Researcher: What is the starting design, and how does it sit? The target is subunit F of the Na(+)-translocating NADH-quinone reductase from Flavobacteriales, possibly just one domain, and the binder is a nanobody. Numbering is sequential along each chain.

Target: MEPLSQQDLHHLAMNHVGKELEKQGFEFIAINSQLKKHPQFVCVDKPTNTLHFVMVQAVTYPDNPADYDVLFMETFINHAKGKKAKVLFAGVGFANAEDFEKPILKNQDYILHYEGIKEIL

Starting nanobody: QVQLVESGGGLVQAGGSLRLSCAASGRTSSIAYIGWFRQAPGKEREIVGAIVWSDGKAYYADSVRGRVTISRDYAQNTVYLQMNSLKPEDTAVYYCAAKDKGKEGSGNRGNTYDYWGQGTQVTVSS

A model of the two together, with the target as the first chain:
Amino acid sequence: MEPLSQQDLHHLAMNHVGKELEKQGFEFIAINSQLKKHPQFVCVDKPTNTLHFVMVQAVTYPDNPADYDVLFMETFINHAKGKKAKVLFAGVGFANAEDFEKPILKNQDYILHYEGIKEIL
Amino acid sequence: QVQLVESGGGLVQAGGSLRLSCAASGRTSSIAYIGWFRQAPGKEREIVGAIVWSDGKAYYADSVRGRVTISRDYAQNTVYLQMNSLKPEDTAVYYCAAKDKGKEGSGNRGNTYDYWGQGTQVTVSS
């Protein structure tokens, strides 16, 4: 059984966050699913037509999905200001459904911790 | 040894809510996490979610997305499963289970929790 790679976890997190963005009424302009490609979503809020850059983070237990790189985020916020865009953050934490101390395996159940989308800017 | 007792099951109409309780007793200081599982007739047991004992962070299966909340009362050694917007497909026997941090569950797939409750029936009518 192969463990899920970080790219696999990233895709799972993006799928989860993307469904929530759709449910909230955002329209997608761009989706960047590869690791280290930021932002993961570029979307607009229909009521205001405001551009939103969405940063998505995937981590595994015991890492806290809410803990993002503050220095990188500050640089990204300055970029977003230049584009007159809002910045949203969504962290998703994953755990092996049978044993939190084991890696999450392909084709096995997992569970996740997700506190929703946070407005940063 | 850890003993687990579920309560709060019953009959509820679709769209309704129900809160299940899992009271833990015995050597509860060694609990690493508590999971909620369910088993519908003719189906395999599946995880609903789990809560880490020490910090209270809850993890959920995608199948219950946005409809359940797991919480704990640390002082009472009790974990709750709040279920909202219930659907007929949520009908199942619900179990809580505890993982002891001093035990390893290697070599036995899907059977890593050390202690299990007796189960409580939840029936959701349409």

Modeller: Every structure and outcome here is computed, and none comes from a binding measurement. The nanobody lies against target strands and their neighbouring loops. Its Y59, in CDR2, rests on the target's Y61, F94, A95, F100, I111, L112 and H113. Binder Y33, A50 and V52 also gather around target F100. The backbones of binder A58 and Y60 hydrogen-bond to target H113 and L112, while CDR3 reaches target E98. From the framework, I47 meets target A97 and I111, and R65 meets target H16.

Researcher: What does G105P do? This CDR3 glycine only grazes the target's K102.

Modeller: Predicted affinity rises, making this design the current lead. The proline brushes target D99, and binder Y33 gains a hydrogen bond to that aspartate. Proline restricts the backbone, so it may help by steadying a flexible loop.

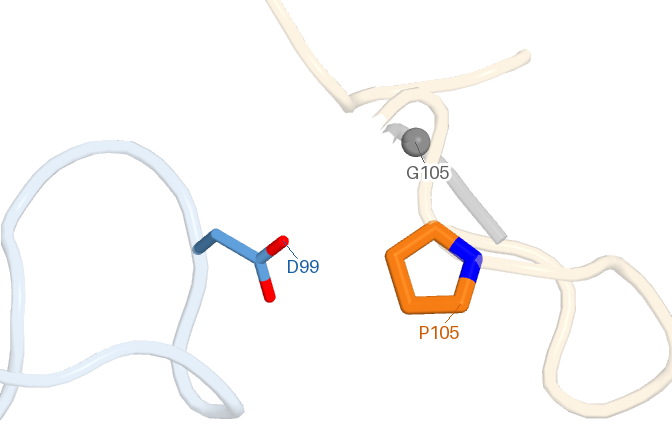
G105P near target D99, with the old binder laid onto the new pose, the old side chain gray, the new one orange and target residues blue. Only one of the repeated predictions is pictured each time, with dashes for its possible hydrogen bonds; the text goes by what most predictions agree on, which may be fewer bonds.

Researcher: With that proline kept, what about A50S together with T112V? A50 in CDR2 touches target F100, and T112 in CDR3 hydrogen-bonds to the backbone of target E98.

Modeller: Predicted affinity falls sharply, and no reliable binding arrangement emerges. Serine brings a polar group to a hydrophobic contact, while valine removes a hydroxyl that can bond to the target. Either could be responsible.

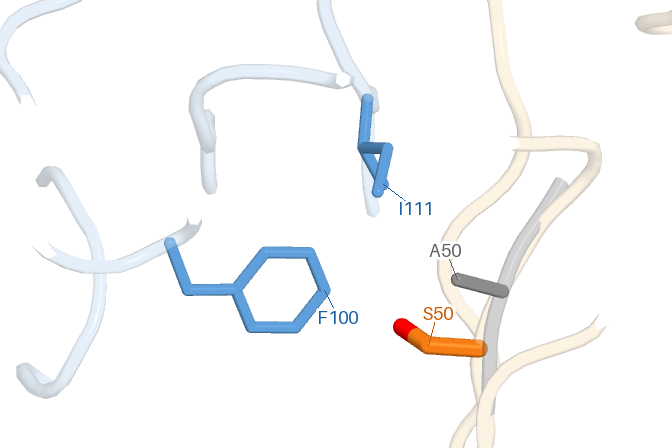
A50S beside target F100 and I111.

Researcher: And V52F? The CDR2 valine sits against the target's Y61 and F100.

Modeller: There is a large fall in predicted affinity, with the nanobody's placement left uncertain. An aromatic ring might seem a natural partner for those two, but it probably needs more room than the valine occupies.

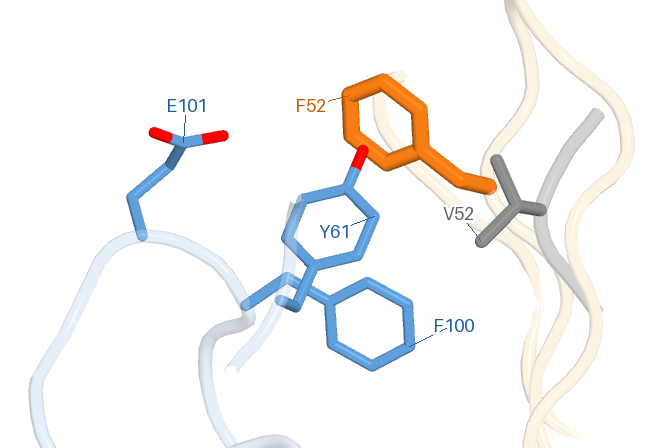
V52F with target Y61, F100 and E101.

Researcher: How does A58W fare? That CDR2 alanine hydrogen-bonds to target H113 through its backbone.

Modeller: Predicted affinity falls. The backbone bond survives and binder Y60 gains contact with target L112, but binder K57 loses its hold on H113. The bulky ring may disturb its neighbour while adding nothing to a bond made by the main chain.

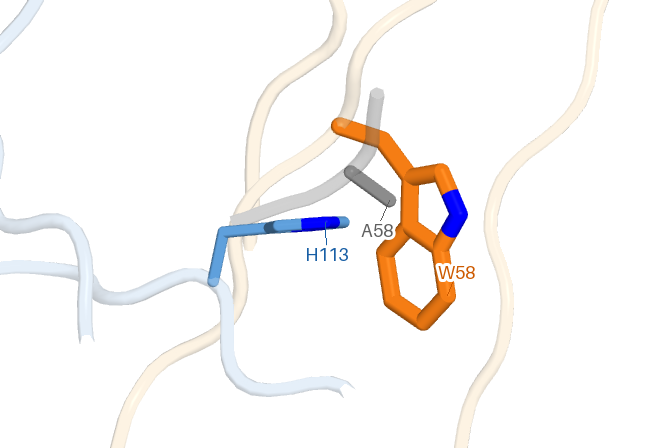
A58W beside target H113.

Researcher: What about K57E, at the CDR2 lysine that leans on target H113?

Modeller: Here predicted affinity falls steeply, and the complex has no dependable structure. The change reverses the charge near the target's E115, so repulsion between acidic groups is a plausible cause.

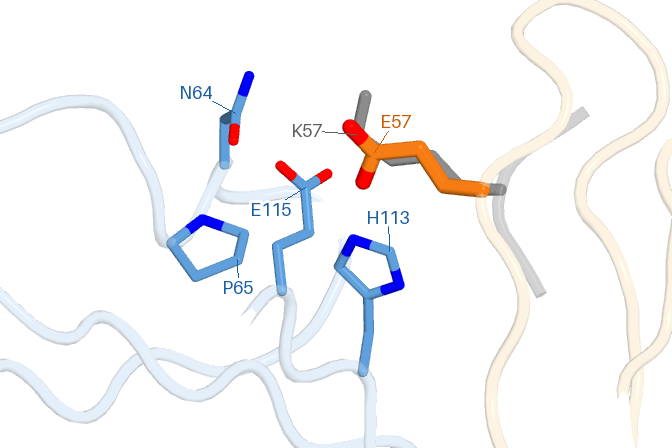
K57E with target N64, P65, H113 and E115.

Researcher: What happens with Y59F? In the current lead, this tyrosine lies against target F94, A95, F100 and I111 through H113.

Modeller: Predicted affinity falls a long way, and the binding position becomes unclear. Only the hydroxyl is removed, which suggests that it matters. The tyrosine's contacts show no hydrogen bond, though, so they don't explain why.

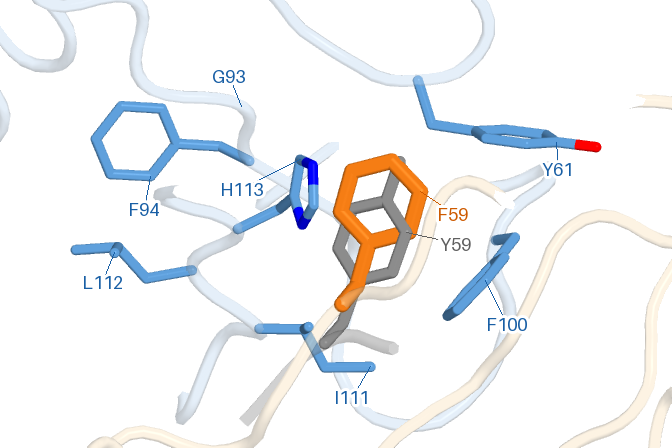
Y59F with target Y61, G93, F94, F100, I111, L112 and H113.

Researcher: And Y113W in the binder's CDR3? The tyrosine makes only glancing contact with target A97, E98 and F100.

Modeller: The result is a fall in predicted affinity. Tryptophan hydrogen-bonds to the backbone of target E98, but binder Y33 trades its bonds to target D99 and the F100 backbone for one to E101. The larger ring seems to gain its bond at the cost of unsettling Y33.

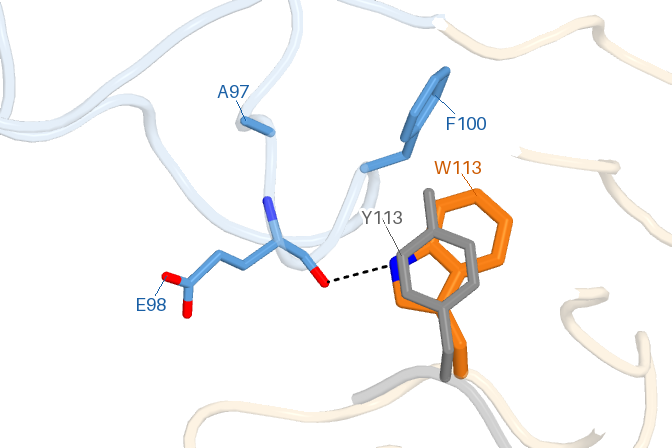
Y113W with target A97, E98 and F100.

Researcher: How about Y59L, at the tyrosine covering target F100 and the strands beside it?

Modeller: Predicted affinity falls heavily, without a trustworthy pose. Leucine is hydrophobic but shorter, and has neither ring nor hydroxyl. Taken with the phenylalanine result, this suggests that the site needs the whole tyrosine.

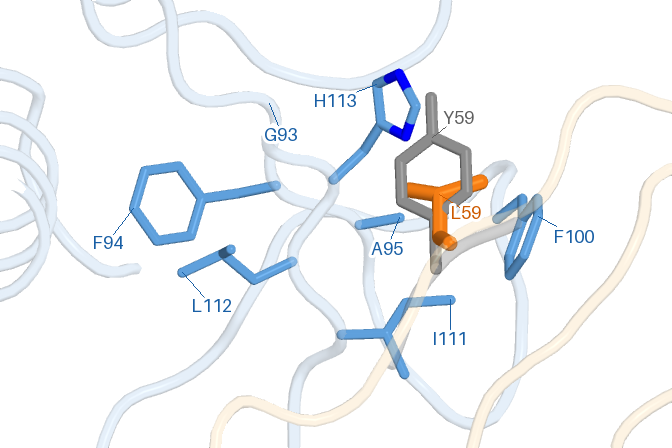
Y59L with target G93, F94, A95, F100, I111, L112 and H113.

Researcher: What does K57Q do to the lysine's contact with target H113?

Modeller: Predicted affinity is essentially unchanged, and the current lead stays. Glutamine rests on H113 as lysine does. Positive charge therefore looks dispensable, and since glutamine resembles glutamate in shape, the trouble with K57E is probably its negative charge.

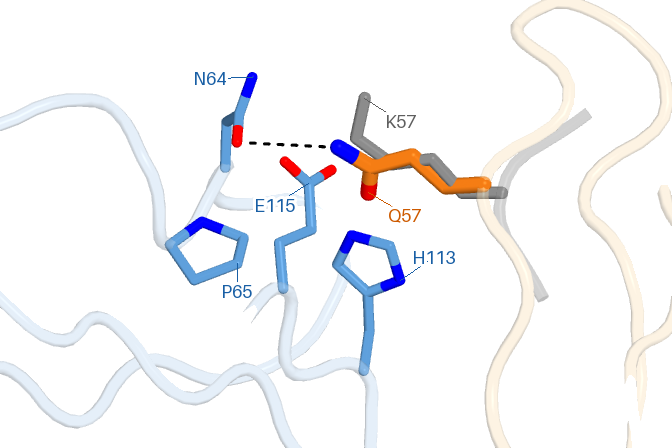
K57Q with target N64, P65, H113 and E115.

Researcher: Take Y33W with Y59N. Y33 in CDR1 lies on target F100 and hydrogen-bonds to its backbone and to D99, while Y59 covers the hydrophobic patch around F100 and I111.

Modeller: The pair brings a severe fall in predicted affinity and no settled complex. Asparagine gives up the ring at an already sensitive position, which could be enough. Tryptophan's own effect can't be separated out.

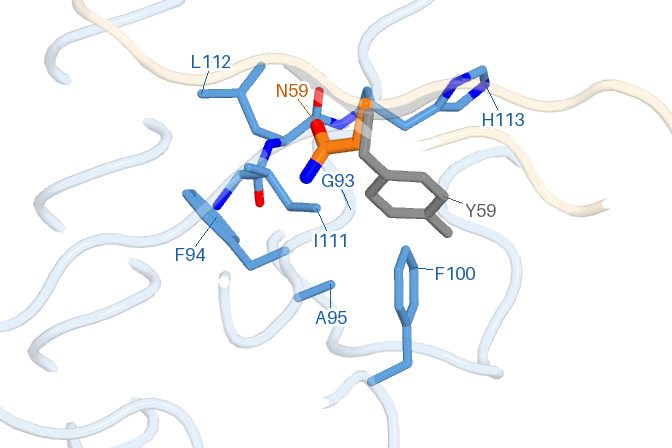
Y59N, laid onto the earlier design's pose, with target G93, F94, A95, F100, I111, L112 and H113.

Researcher: What about S106K with T112S, both in CDR3? S106 has no lasting contact, and T112 bonds to the backbone of target E98.

Modeller: Predicted affinity rises, and this design becomes the current lead. Binder K106 bonds through its backbone to target K102. Binder S112 keeps the E98 bond, adds a backbone-to-backbone one and touches target D99, although binder Y33 loses its bond to the F100 backbone. Serine keeps the hydroxyl with less bulk, perhaps letting the loop sit closer, but neither change can be credited alone.

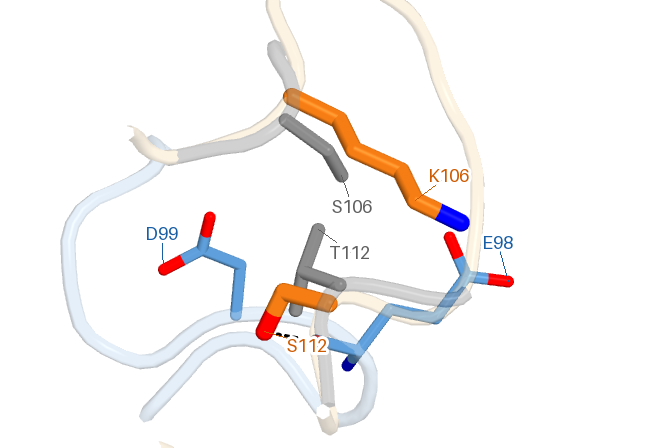
T112S and S106K with target E98 and D99.

Researcher: Building on that, how does G107M do? This CDR3 glycine now has a backbone hydrogen bond to target K102.

Modeller: Predicted affinity falls markedly. Methionine finds no stable partner, and binder R65 loses contact with target L112, even as binder Y33 regains its bond to the F100 backbone. The loop may need a shape that glycine adopts more easily than other residues.

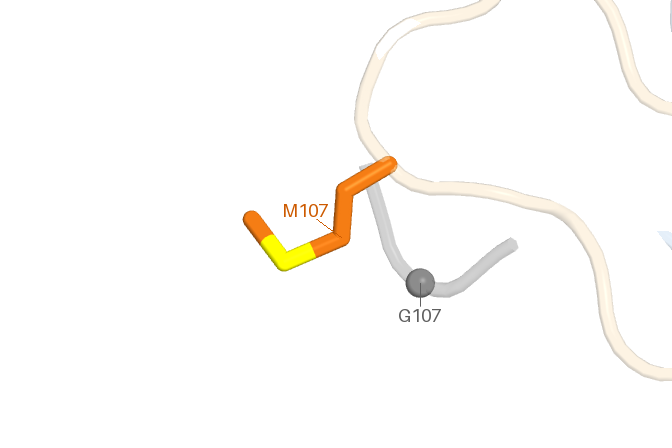
G107M, with the old binder laid onto the new pose and no target residue close enough to draw.

Researcher: And A50V, at the alanine touching target F100?

Modeller: That design suffers a large fall in predicted affinity. Valine contacts both F100 and I111 on the target, and binder Y59 reaches target Y61. However, binder S112 loses its backbone-to-backbone bond with target E98, and binder R65 leaves target L112. The extra bulk probably shifts how the nanobody sits, so added hydrophobic contact need not be a gain.

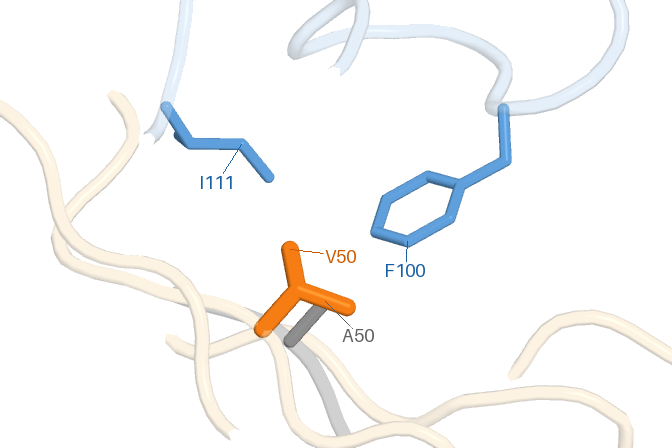
A50V beside target F100 and I111.

Researcher: What about N108S? The backbone of this CDR3 asparagine hydrogen-bonds to target K102.

Modeller: Predicted affinity holds about level, so the current lead stands. Serine has no persistent contact with the target, implying that the bond contributes little. That also cautions against blaming the G107M result solely on its lost K102 bond.

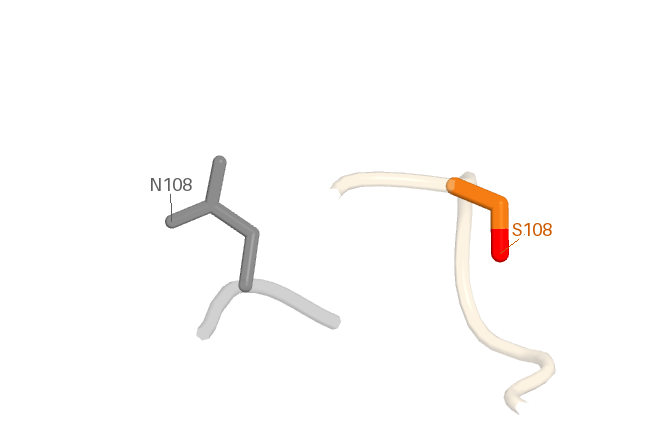
N108S, with the old binder laid onto the new pose and no target residue near enough to show.

Researcher: Consider Y33K with N111I. Y33 rests on target F100, and N111 in CDR3 just skims target E98.

Modeller: Predicted affinity falls drastically, and the nanobody can't be placed reliably. Lysine removes an aromatic partner from F100, while isoleucine puts a nonpolar group near an acidic residue. The first looks the likelier cause, but this design can't distinguish them.

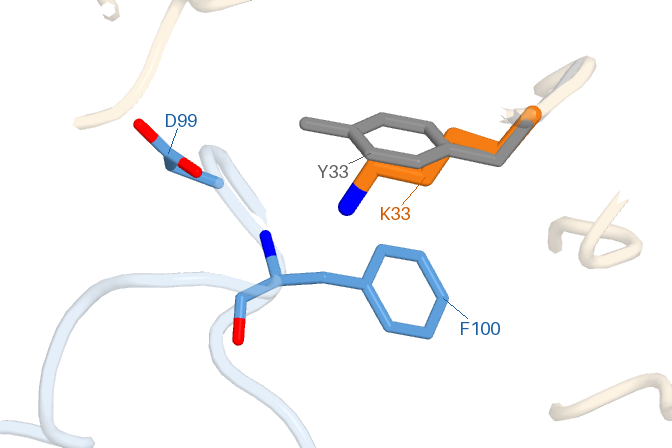
Y33K, laid onto the earlier design's pose, with target D99 and F100.

Researcher: How do A50Q and R109I fare together? A50 meets target F100, and R109 in CDR3 lightly touches target E98.

Modeller: They give a steep fall in predicted affinity, with no convincing pose. Glutamine may be too large where even valine is poorly tolerated. Removing a positive charge near E98 could also contribute.

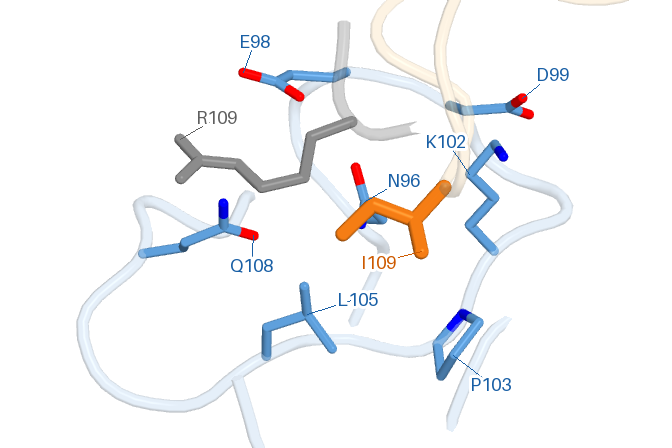
R109I, laid onto the earlier design's pose, with target N96, E98, D99, K102, P103, L105 and Q108.

Researcher: What does Y33S do alone, in place of the ring on target F100?

Modeller: Predicted affinity falls sharply, and the binding mode is unresolved. Serine has a hydroxyl but lacks tyrosine's reach and flat surface. With no accompanying change, this points to the tyrosine as an important support for F100.

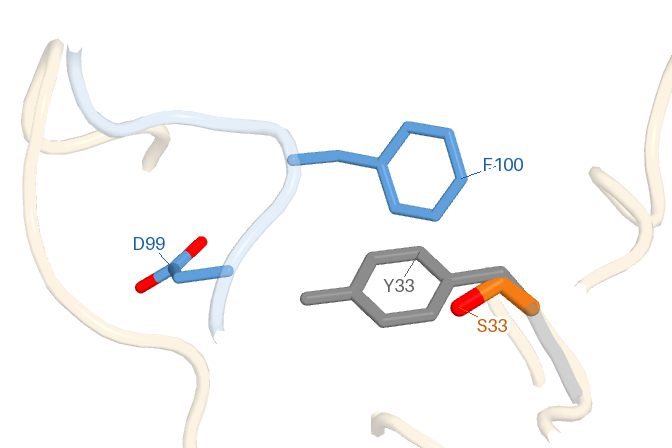
Y33S, laid onto the earlier design's pose, with target D99 and F100.

Researcher: And K57R, at the lysine lying against target H113?

Modeller: Predicted affinity rises, giving a new current lead. Arginine keeps the H113 contact, meets target N64 and hydrogen-bonds to the backbones of target P62 and D63. Binder Y33 recovers its bond to the F100 backbone and binder Y59 reaches target G93, while binder V52 loses contact with F100. Arginine's broad, hydrogen-donating tip probably bridges to that loop in a way lysine and glutamine don't.

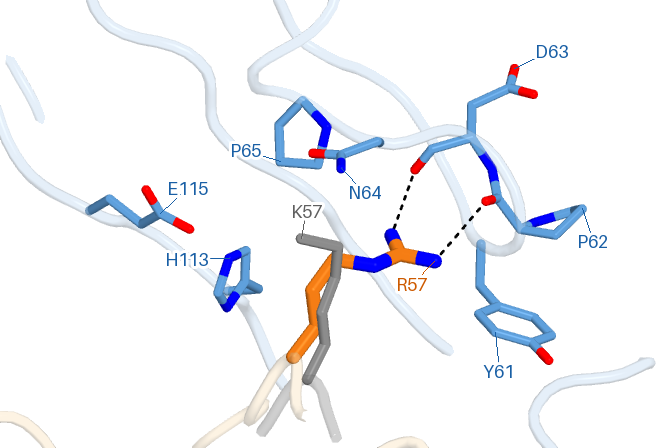
K57R with target Y61, P62, D63, N64, P65, H113 and E115.

Researcher: Which design is best overall?

Modeller: That one, carrying K57R, G105P, S106K and T112S. Its predicted affinity is far above that of the starting design, though the modelled interface is only moderately certain.

Final nanobody: QVQLVESGGGLVQAGGSLRLSCAASGRTSSIAYIGWFRQAPGKEREIVGAIVWSDGRAYYADSVRGRVTISRDYAQNTVYLQMNSLKPEDTAVYYCAAKDKGKEPKGNRGNSYDYWGQGTQVTVSS

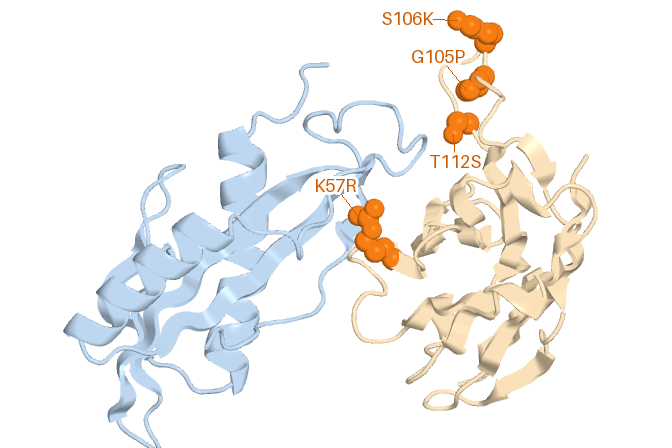
The whole final complex, with the target pale blue, the binder pale orange and side chains that differ from the start as orange spheres.

Researcher: What does this target want from a binder?

Modeller: The predictions favor a close fit around target F100 and the neighbouring strands. On the binder, that means tyrosine at 59 and 33, alanine at 50 and a compact valine at 52. Positions 58 and 60 supply backbone bonds to target H113 and L112, with alanine preferred to tryptophan at 58. Arginine at 57 ties in the target's P62 to N64 loop. In CDR3, they favor proline at 105, glycine at 107, and the pairing of lysine at 106 with serine at 112, whose small polar side chain sits by target E98.

They argue against an acid at binder position 57, trimming either key tyrosine, replacing the glycine at 107 with something large, and adding bulk at 50, 52, 58 or 113, even where that creates a new contact.